A minibinder against a heavy-metal-associated domain

Target sequence: MTELTLYVEGMGCRDCVREVTARLRDVPGVEAVAADHRRSVVLLIGSMSHSDVVAALEGTRFHIDRIDADSIETGSRQQSS

Starting binder sequence: SNSSEDVLALMARLVSEIARVRSELESGRRVERSEVEELRRKFERLVRRAKEEDVEADDALEFMRRNIDEAERAVQ

Predicted starting complex, target first:
Amino acid sequence: MTELTLYVEGMGCRDCVREVTARLRDVPGVEAVAADHRRSVVLLIGSMSHSDVVAALEGTRFHIDRIDADSIETGSRQQSS
Amino acid sequence: SNSSEDVLALMARLVSEIARVRSELESGRRVERSEVEELRRKFERLVRRAKEEDVEADDALEFMRRNIDEAERAVQ
Repeated sequence: MTELTLYVEGMGCRDCVREVTARLRDVPGVEAVAADHRRSVVLLIGSMSHSDVVAALEGTRFHIDRIDADSIETGSRQQSS
Repeated sequence: SNSSEDVLALMARLVSEIARVRSELESGRRVERSEVEELRRKFERLVRRAKEEDVEADDALEFMRRNIDEAERAVQ
């Protein structure tokens, strides 16, 4: 299971946040979505791939500036905060 | 400082705790009932924080609630 933190431009309105959230929720492997419009950040939880996430917003006014990935596991891995 | 300020960071942390408990239950290891009760308490606090911070989190909160419900059933 993976956590992706997306930094997304264009979520300046409530309808925009809802649209981004809905599109990302439909990505194969996404289990959960949360969005903080004040920080322009979206949290994704699941088994989704980066390429499918990027594709979900292609052709829209929303732009992903950065994706940070953390694994949810008990081994030696990057921090999840 | 105020480490509870970042709602999304708190969510990620709680999801990790839930996943660990699920993994222990799936492997047949005993999980204390009080440990699952603590997850519920943290979850309820997070629900209040998300509303206060106006974070769009209903989907993620429902995901966490479902997993905690399953853990509670497993330790009864």

The target was a heavy-metal-associated domain-containing protein from Actinomycetes, possibly a single domain of it. The site centred on the target strand from Glu31 to Asp36, with hydrophobic side chains and several arginines nearby. The 76-residue binder initially rested Leu8 against target Ala34, Asp36, Val41 and Leu43, and both Val15 and Phe63 against target Ile45. Its Asp6 and Asp59 formed salt bridges with target Arg39 and Arg25, respectively.

All structures were computer models, and all effects on binding were predicted from them rather than measured. Each candidate was compared with its parent, the best design up to that point.

1. The Met11Gln/Glu56Lys candidate was predicted to be a far worse binder than the parent. Binder Glu56 had lain against target Val17 and shared a backbone hydrogen bond with target Ala35, whereas Lys56 found no lasting partner. Binder Asp59 also lost its hydrogen bond to target Val33. Position 11 only grazed the target in either form, so suspicion fell on the charge reversal, although this pair did not isolate it.

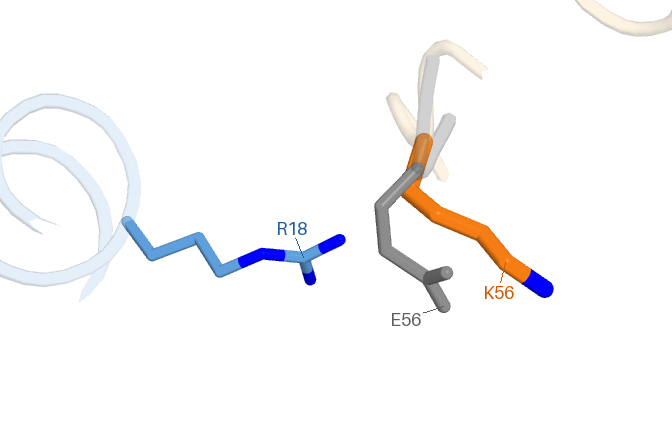
Glu56Lys near target Arg18, with the old binder laid onto the new pose, the old side chain in gray, the new in orange and the target in blue. These views use one predicted model apiece and draw its polar contacts as dashes; a bond that most other predictions lack is treated as absent in the text.

2. With Arg22Gln, the design ended up binding better in the prediction and became the parent. Neither side chain, in the binder's first helix, made steady contact with the target. Binder Leu8 gained packing against target Ala35 and Val42, but the contacts did not explain how the substitution helped.

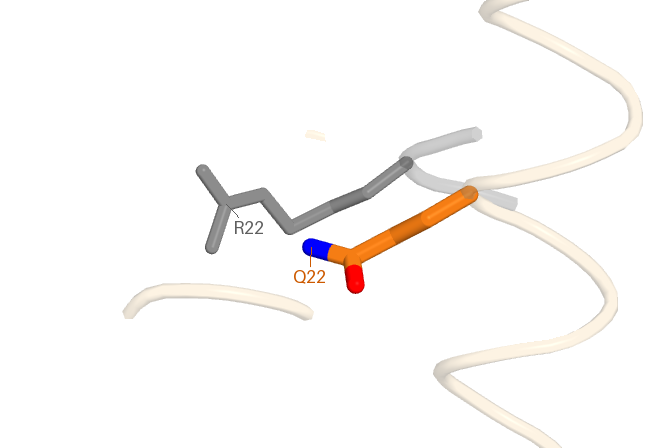
Arg22Gln, with no target residue close enough to be drawn.

3. Under Ser16Arg, the modelled interaction was essentially unaffected, and the parent was kept. Ser16, in the first helix, had scarcely reached target Glu3 and Ile72. Arginine formed salt bridges with target Glu3 and Asp70 and leaned on Ile72. The cost of desolvating and ordering these charged groups may have offset their attraction.

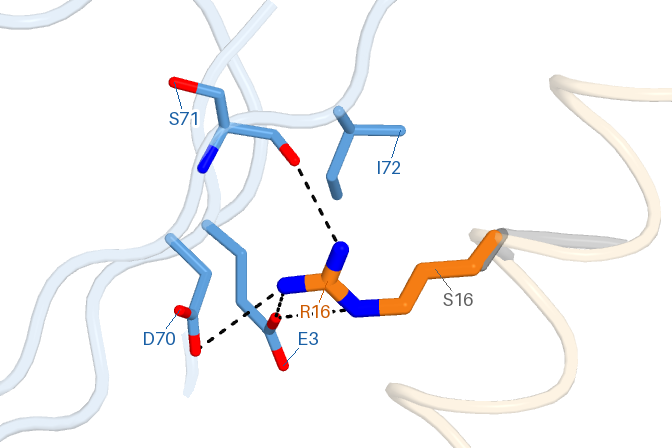
Ser16Arg with target Glu3, Asp70, Ser71 and Ile72.

4. Ala60Trp was predicted to be highly detrimental to binding and was discarded. Ala60, in the third helix, had shared a backbone hydrogen bond with target Val33. Tryptophan spread across target residues 32 to 34 and 43 to 45, but that bond disappeared, as did packing by binder Met11. The large ring probably kept the two backbones from seating closely.

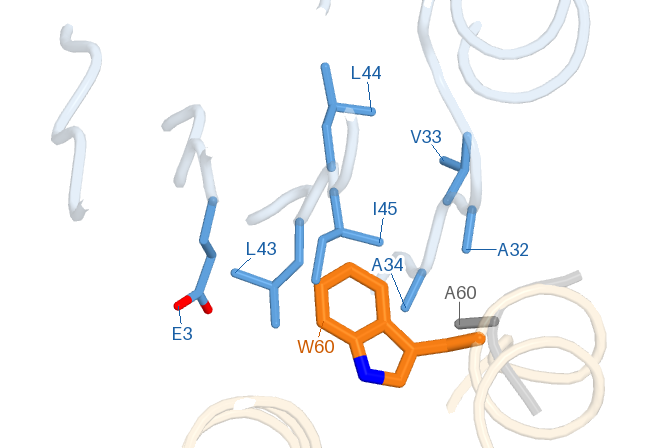
Ala60Trp with target Ala32, Val33, Ala34, Leu43 and Ile45.

5. The Val15Phe candidate was a worse binder than the parent in the model and was dropped. From the first helix, phenylalanine kept valine's contact with target Ile45 and added Ala32. However, binder Phe63 lost target Met1 and Ile45, and binder Ala60 lost its backbone hydrogen bond, suggesting that two rings crowded this patch.

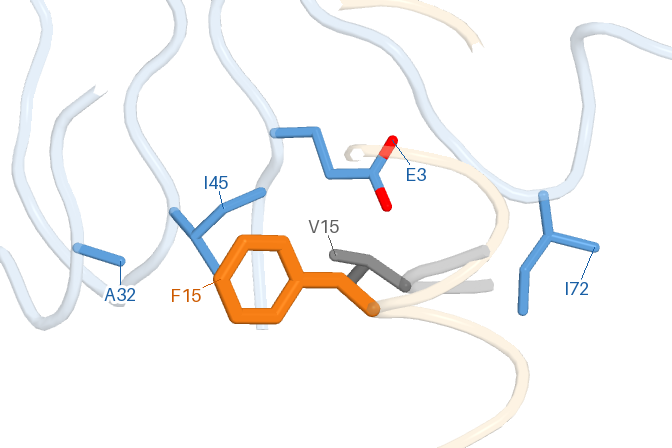
Val15Phe with target Glu3, Ala32, Ile45 and Ile72.

6. With Phe63Met, predicted binding ended up weaker, so phenylalanine stayed. Its ring, on the third helix, had covered target Met1, Glu31, Ala32 and Ile45, of which methionine reached only the last two. The salt bridge of binder Asp6 and the backbone bond of binder Ala60 also went. A broad, rigid side chain seemed to suit this surface better than a flexible one.

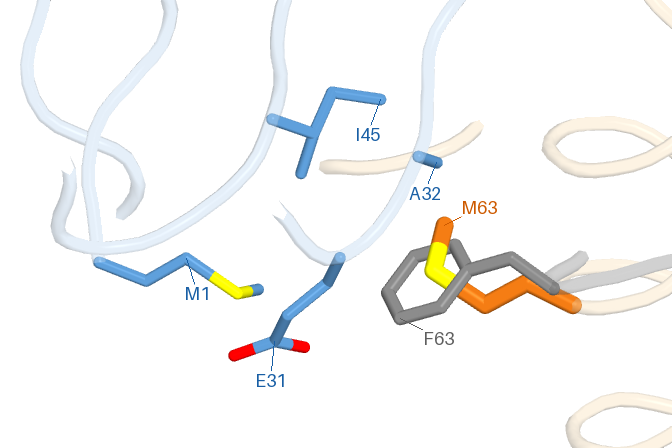
Phe63Met with target Met1, Glu31, Ala32 and Ile45.

7. Under Glu56Lys alone, the computed interaction was strongly disfavoured, and the parent stood. This loop residue kept its backbone bond to target Ala35 but left target Val17 and Thr21, while binder Ala60 lost its bond to target Val33. Lysine was plausibly repelled by the nearby target helix, which carried Arg14, Arg18 and Arg25. The substitution was thus damaging even without Met11Gln.

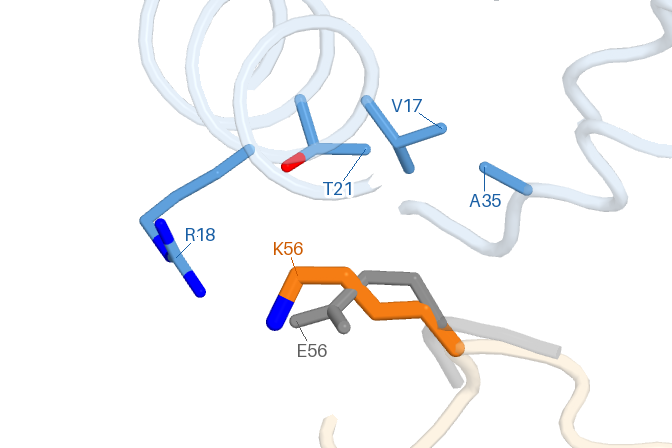
Glu56Lys with target Val17, Arg18, Thr21 and Ala35.

8. Asp54Tyr/Glu56Thr was expected to be very harmful to binding and was not kept. In the binder's loop, Asp54 had paired with target Arg14, whereas tyrosine merely brushed target His37. Thr56 preserved the contact with target Val17 and the backbone bond to Ala35, but binder Asp6 parted from target Arg39. Removing two acids beside an arginine-rich surface was a likely cause, though their shares could not be separated.

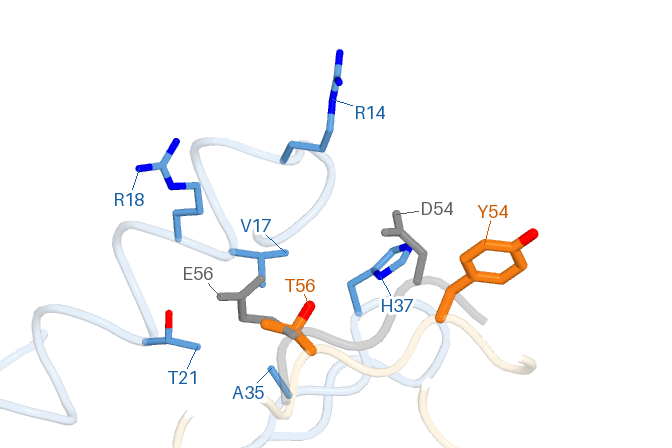
Asp54Tyr/Glu56Thr with target Arg14, Val17, Ala35 and His37.

9. The Ala12Trp/Val55His candidate was computed to be a far worse binder and was set aside. In the parent, Ala12 of the first helix had touched target Leu43, and loop residue Val55 had touched target Asp36. The new complex could not be placed reliably, so crowding by the larger side chains remained a conjecture.

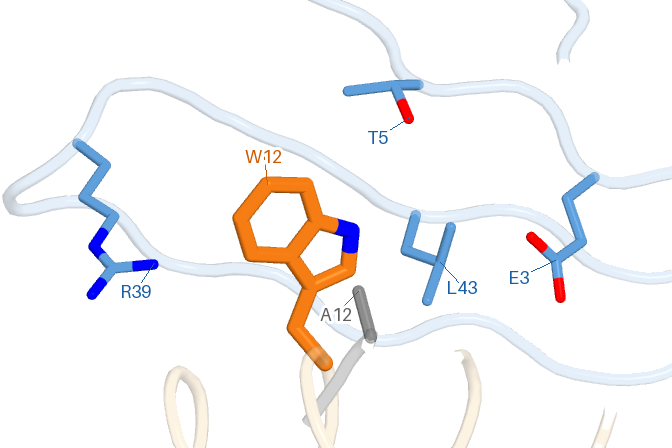
Ala12Trp with target Glu3, Thr5, Arg39 and Leu43.

10. With Leu8Tyr/Glu53Pro, modelled binding ended up much weaker, and neither substitution was retained. Tyr8 reached target Leu43 but gave up leucine's contacts with target Ala34, Ala35 and Val42. Proline, in the second helix, removed a salt bridge to target Arg38, which paired with binder Asp54 instead. Either a poorly fitting ring or proline's backbone constraint could have been responsible.

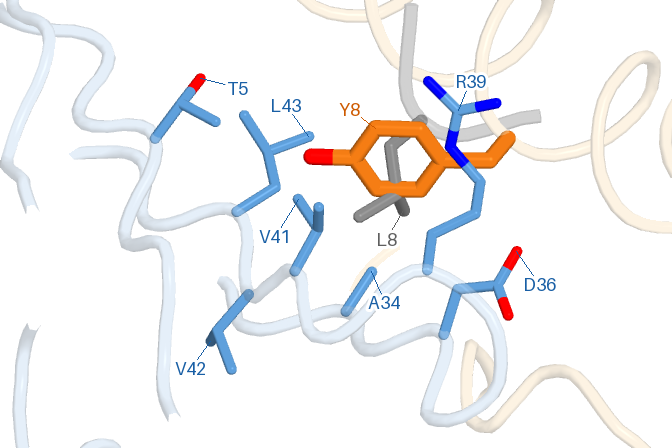
Leu8Tyr with target Ala34, Asp36, Val41, Val42 and Leu43.

11. Under Ala19Gln, the predicted interaction was about the same, and the parent remained. Ala19, in the first helix, had only skimmed target Ile72 and Glu73, and glutamine made no persistent contact. The position appeared too peripheral for this exchange to matter.

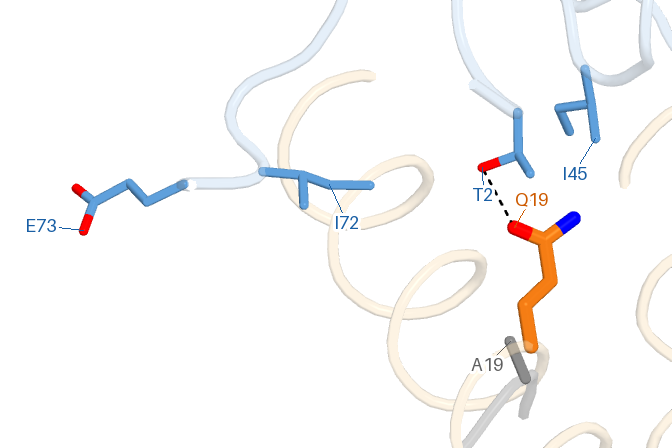
Ala19Gln with target Thr2, Ile45, Ile72 and Glu73.

12. Asp6Glu/Ala12Val was strongly detrimental to computed binding and was discarded. Despite keeping its charge, binder loop residue 6 lost the salt bridge to target Arg39. Val12 held target Leu43 and added Glu3, but binder Leu8 came away from target Ala34, Ala35 and Asp36. That loss of central packing may have been decisive, whichever substitution caused it.

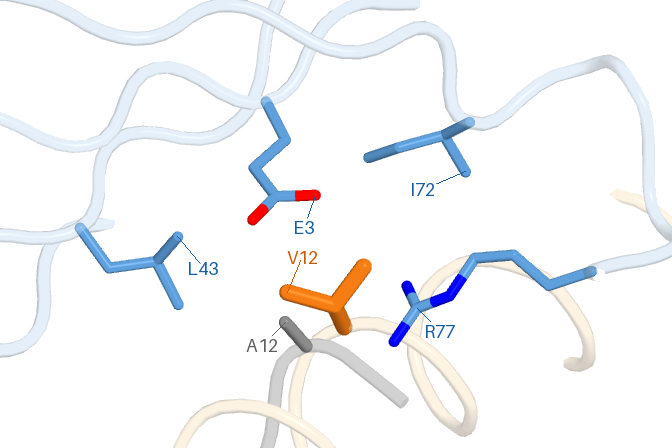
Ala12Val with target Glu3, Leu43, Ile72 and Arg77.

13. The Asp54Glu/Asp59Tyr candidate was predicted to bind less well than the parent and went no further. Binder residue 54 switched its salt bridge from target Arg14 to Arg38. Tyr59, in the third helix, lay against target Arg25 and Val33 but lacked aspartate's salt bridge to the former and hydrogen bond to the latter. Binder Leu8 and Met11 also lost packing, leaving several possible causes.

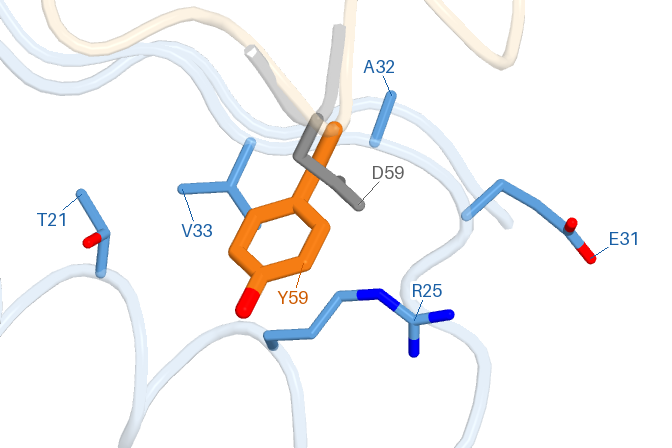
Asp59Tyr with target Thr21, Arg25 and Val33.

14. With Asp6Thr/Ser16Arg, predicted binding ended up stronger, and this candidate became the parent. Thr6 still touched target Arg39, whose salt bridge passed to binder Glu53, and Arg16 again paired with target Glu3 and Asp70. Since Ser16Arg alone had been neutral, the gain pointed to Asp6Thr, by itself or in concert with the arginine. Threonine probably relieved the repulsion between binder Asp6 and target Asp36.

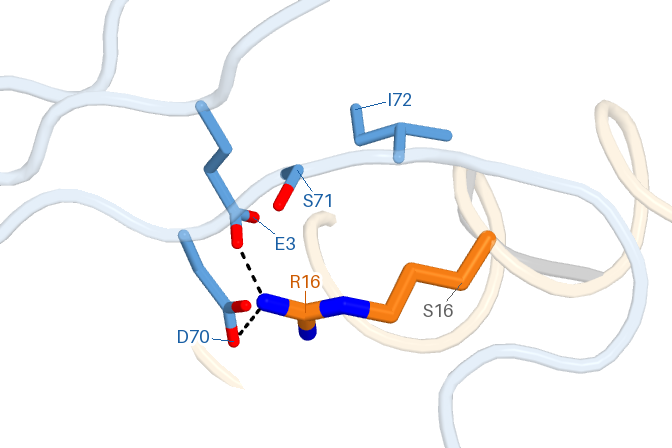
Ser16Arg with target Glu3, Asp70, Ser71 and Ile72.

15. Under Asp59Ser/Ala60Leu, the modelled interaction was favoured, and both substitutions were carried forward. Ser59 gave up the salt bridge to target Arg25 but kept the hydrogen bond to the backbone of target Val33 and nestled against that residue. Leu60 added contacts with target Ala32 and Ala34 and, unlike tryptophan, preserved its own backbone bond to Val33. The pair seemed to add enough close packing to outweigh some lost by binder Leu8 and Met11.

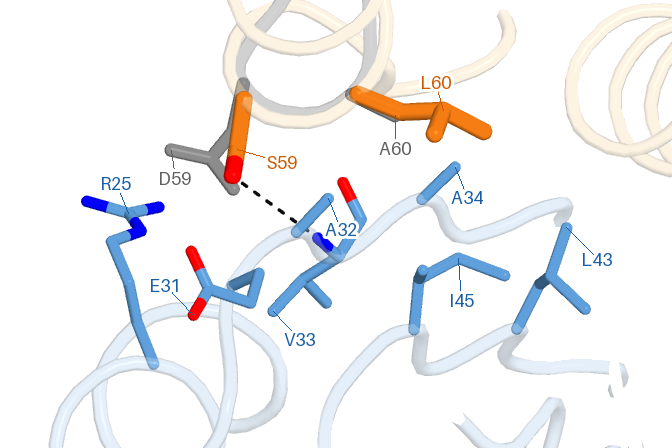
Asp59Ser/Ala60Leu with target Arg25, Ala32, Val33 and Ala34.

16. Phe63Tyr was predicted to be roughly neutral for binding and was not adopted. Tyrosine kept the contacts with target Glu31, Ala32 and Ile45, losing only Met1. Set beside the methionine result, this suggested that the aromatic ring was the useful feature.

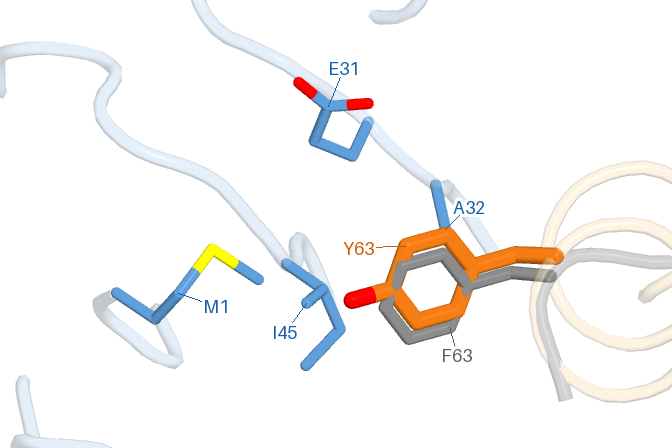
Phe63Tyr with target Met1, Glu31, Ala32 and Ile45.

17. The Glu53Pro candidate was a worse binder in the model, so glutamate stayed. The backbone hydrogen bond from binder residue 53 moved from target Arg38 to Arg14. Binder Asp54 shifted its salt bridge the opposite way and gained a backbone bond to target His37, while binder Ser59 lost packing against target Val33. Proline apparently reset the adjoining loop in a less favourable arrangement.

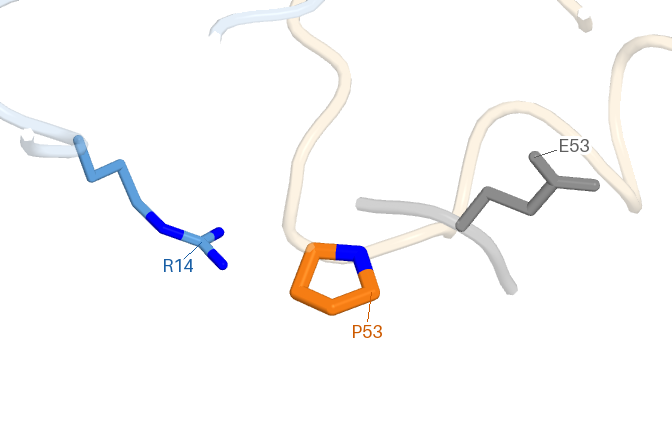
Glu53Pro near target Arg14, with the old binder laid onto the new pose.

18. With Leu8Met/Leu60Tyr, computed binding ended up weaker, and the parent was retained. Met8 kept leucine's partners and added target Val42 and Leu43. Tyr60 covered more surface and hydrogen-bonded to target Glu3 but lost the backbone bond to target Val33, while binder Arg16 lost a hydrogen bond to target Ser71. The resemblance to Ala60Trp implicated the ring, although Leu8Met was never tested alone.

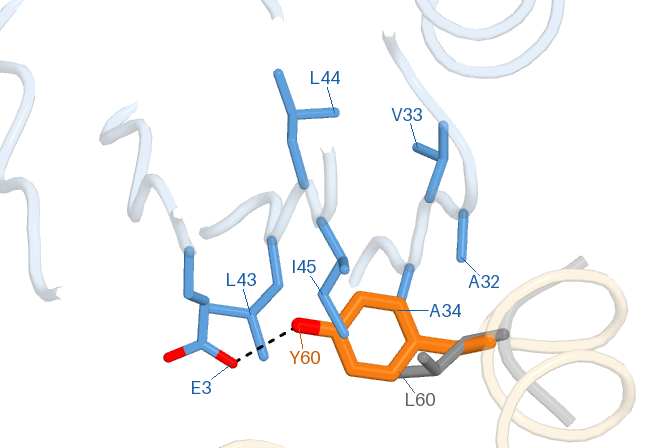
Leu60Tyr with target Glu3, Ala32, Val33, Ala34 and Leu43.

The best design was candidate 15, which carried Asp6Thr/Ser16Arg/Arg22Gln/Asp59Ser/Ala60Leu. It was predicted to bind far better than the starting design, and its interface was modelled with confidence.

Final binder sequence: SNSSETVLALMARLVREIARVQSELESGRRVERSEVEELRRKFERLVRRAKEEDVEADSLLEFMRRNIDEAERAVQ

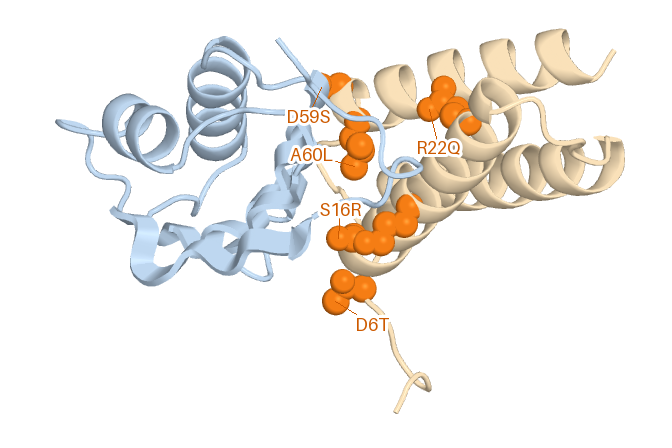
The whole final complex, with the target in pale blue, the binder in pale orange and the side chains that differ from the start as orange spheres.

The predictions favoured a binder seated closely along the target strand, with backbone hydrogen bonds from binder residues 56 and 60 to target Ala35 and Val33. A small hydrogen-bonding residue at binder position 59 worked well together with leucine at 60. The binder's other hydrophobic contacts were best served, among the residues tried, by leucine at 8, valine at 15 and phenylalanine or tyrosine at 63.

Around this core, the predictions favoured acids at binder positions 54 and 56, near the target's arginine-bearing helix, and neutral threonine at 6, near target Asp36. Glutamine was preferred to arginine at binder position 22 despite making no steady contact. Binder Arg16 and Glu26 paired with target Glu3 and Arg77, though neither was shown to help by itself.

The changes to avoid in the binder were lysine at 56, proline at 53, methionine at 63 and aromatic bulk at 15 or 60. In these models, extra contacts did not pay when they came at the expense of the backbone hydrogen bond to target Val33.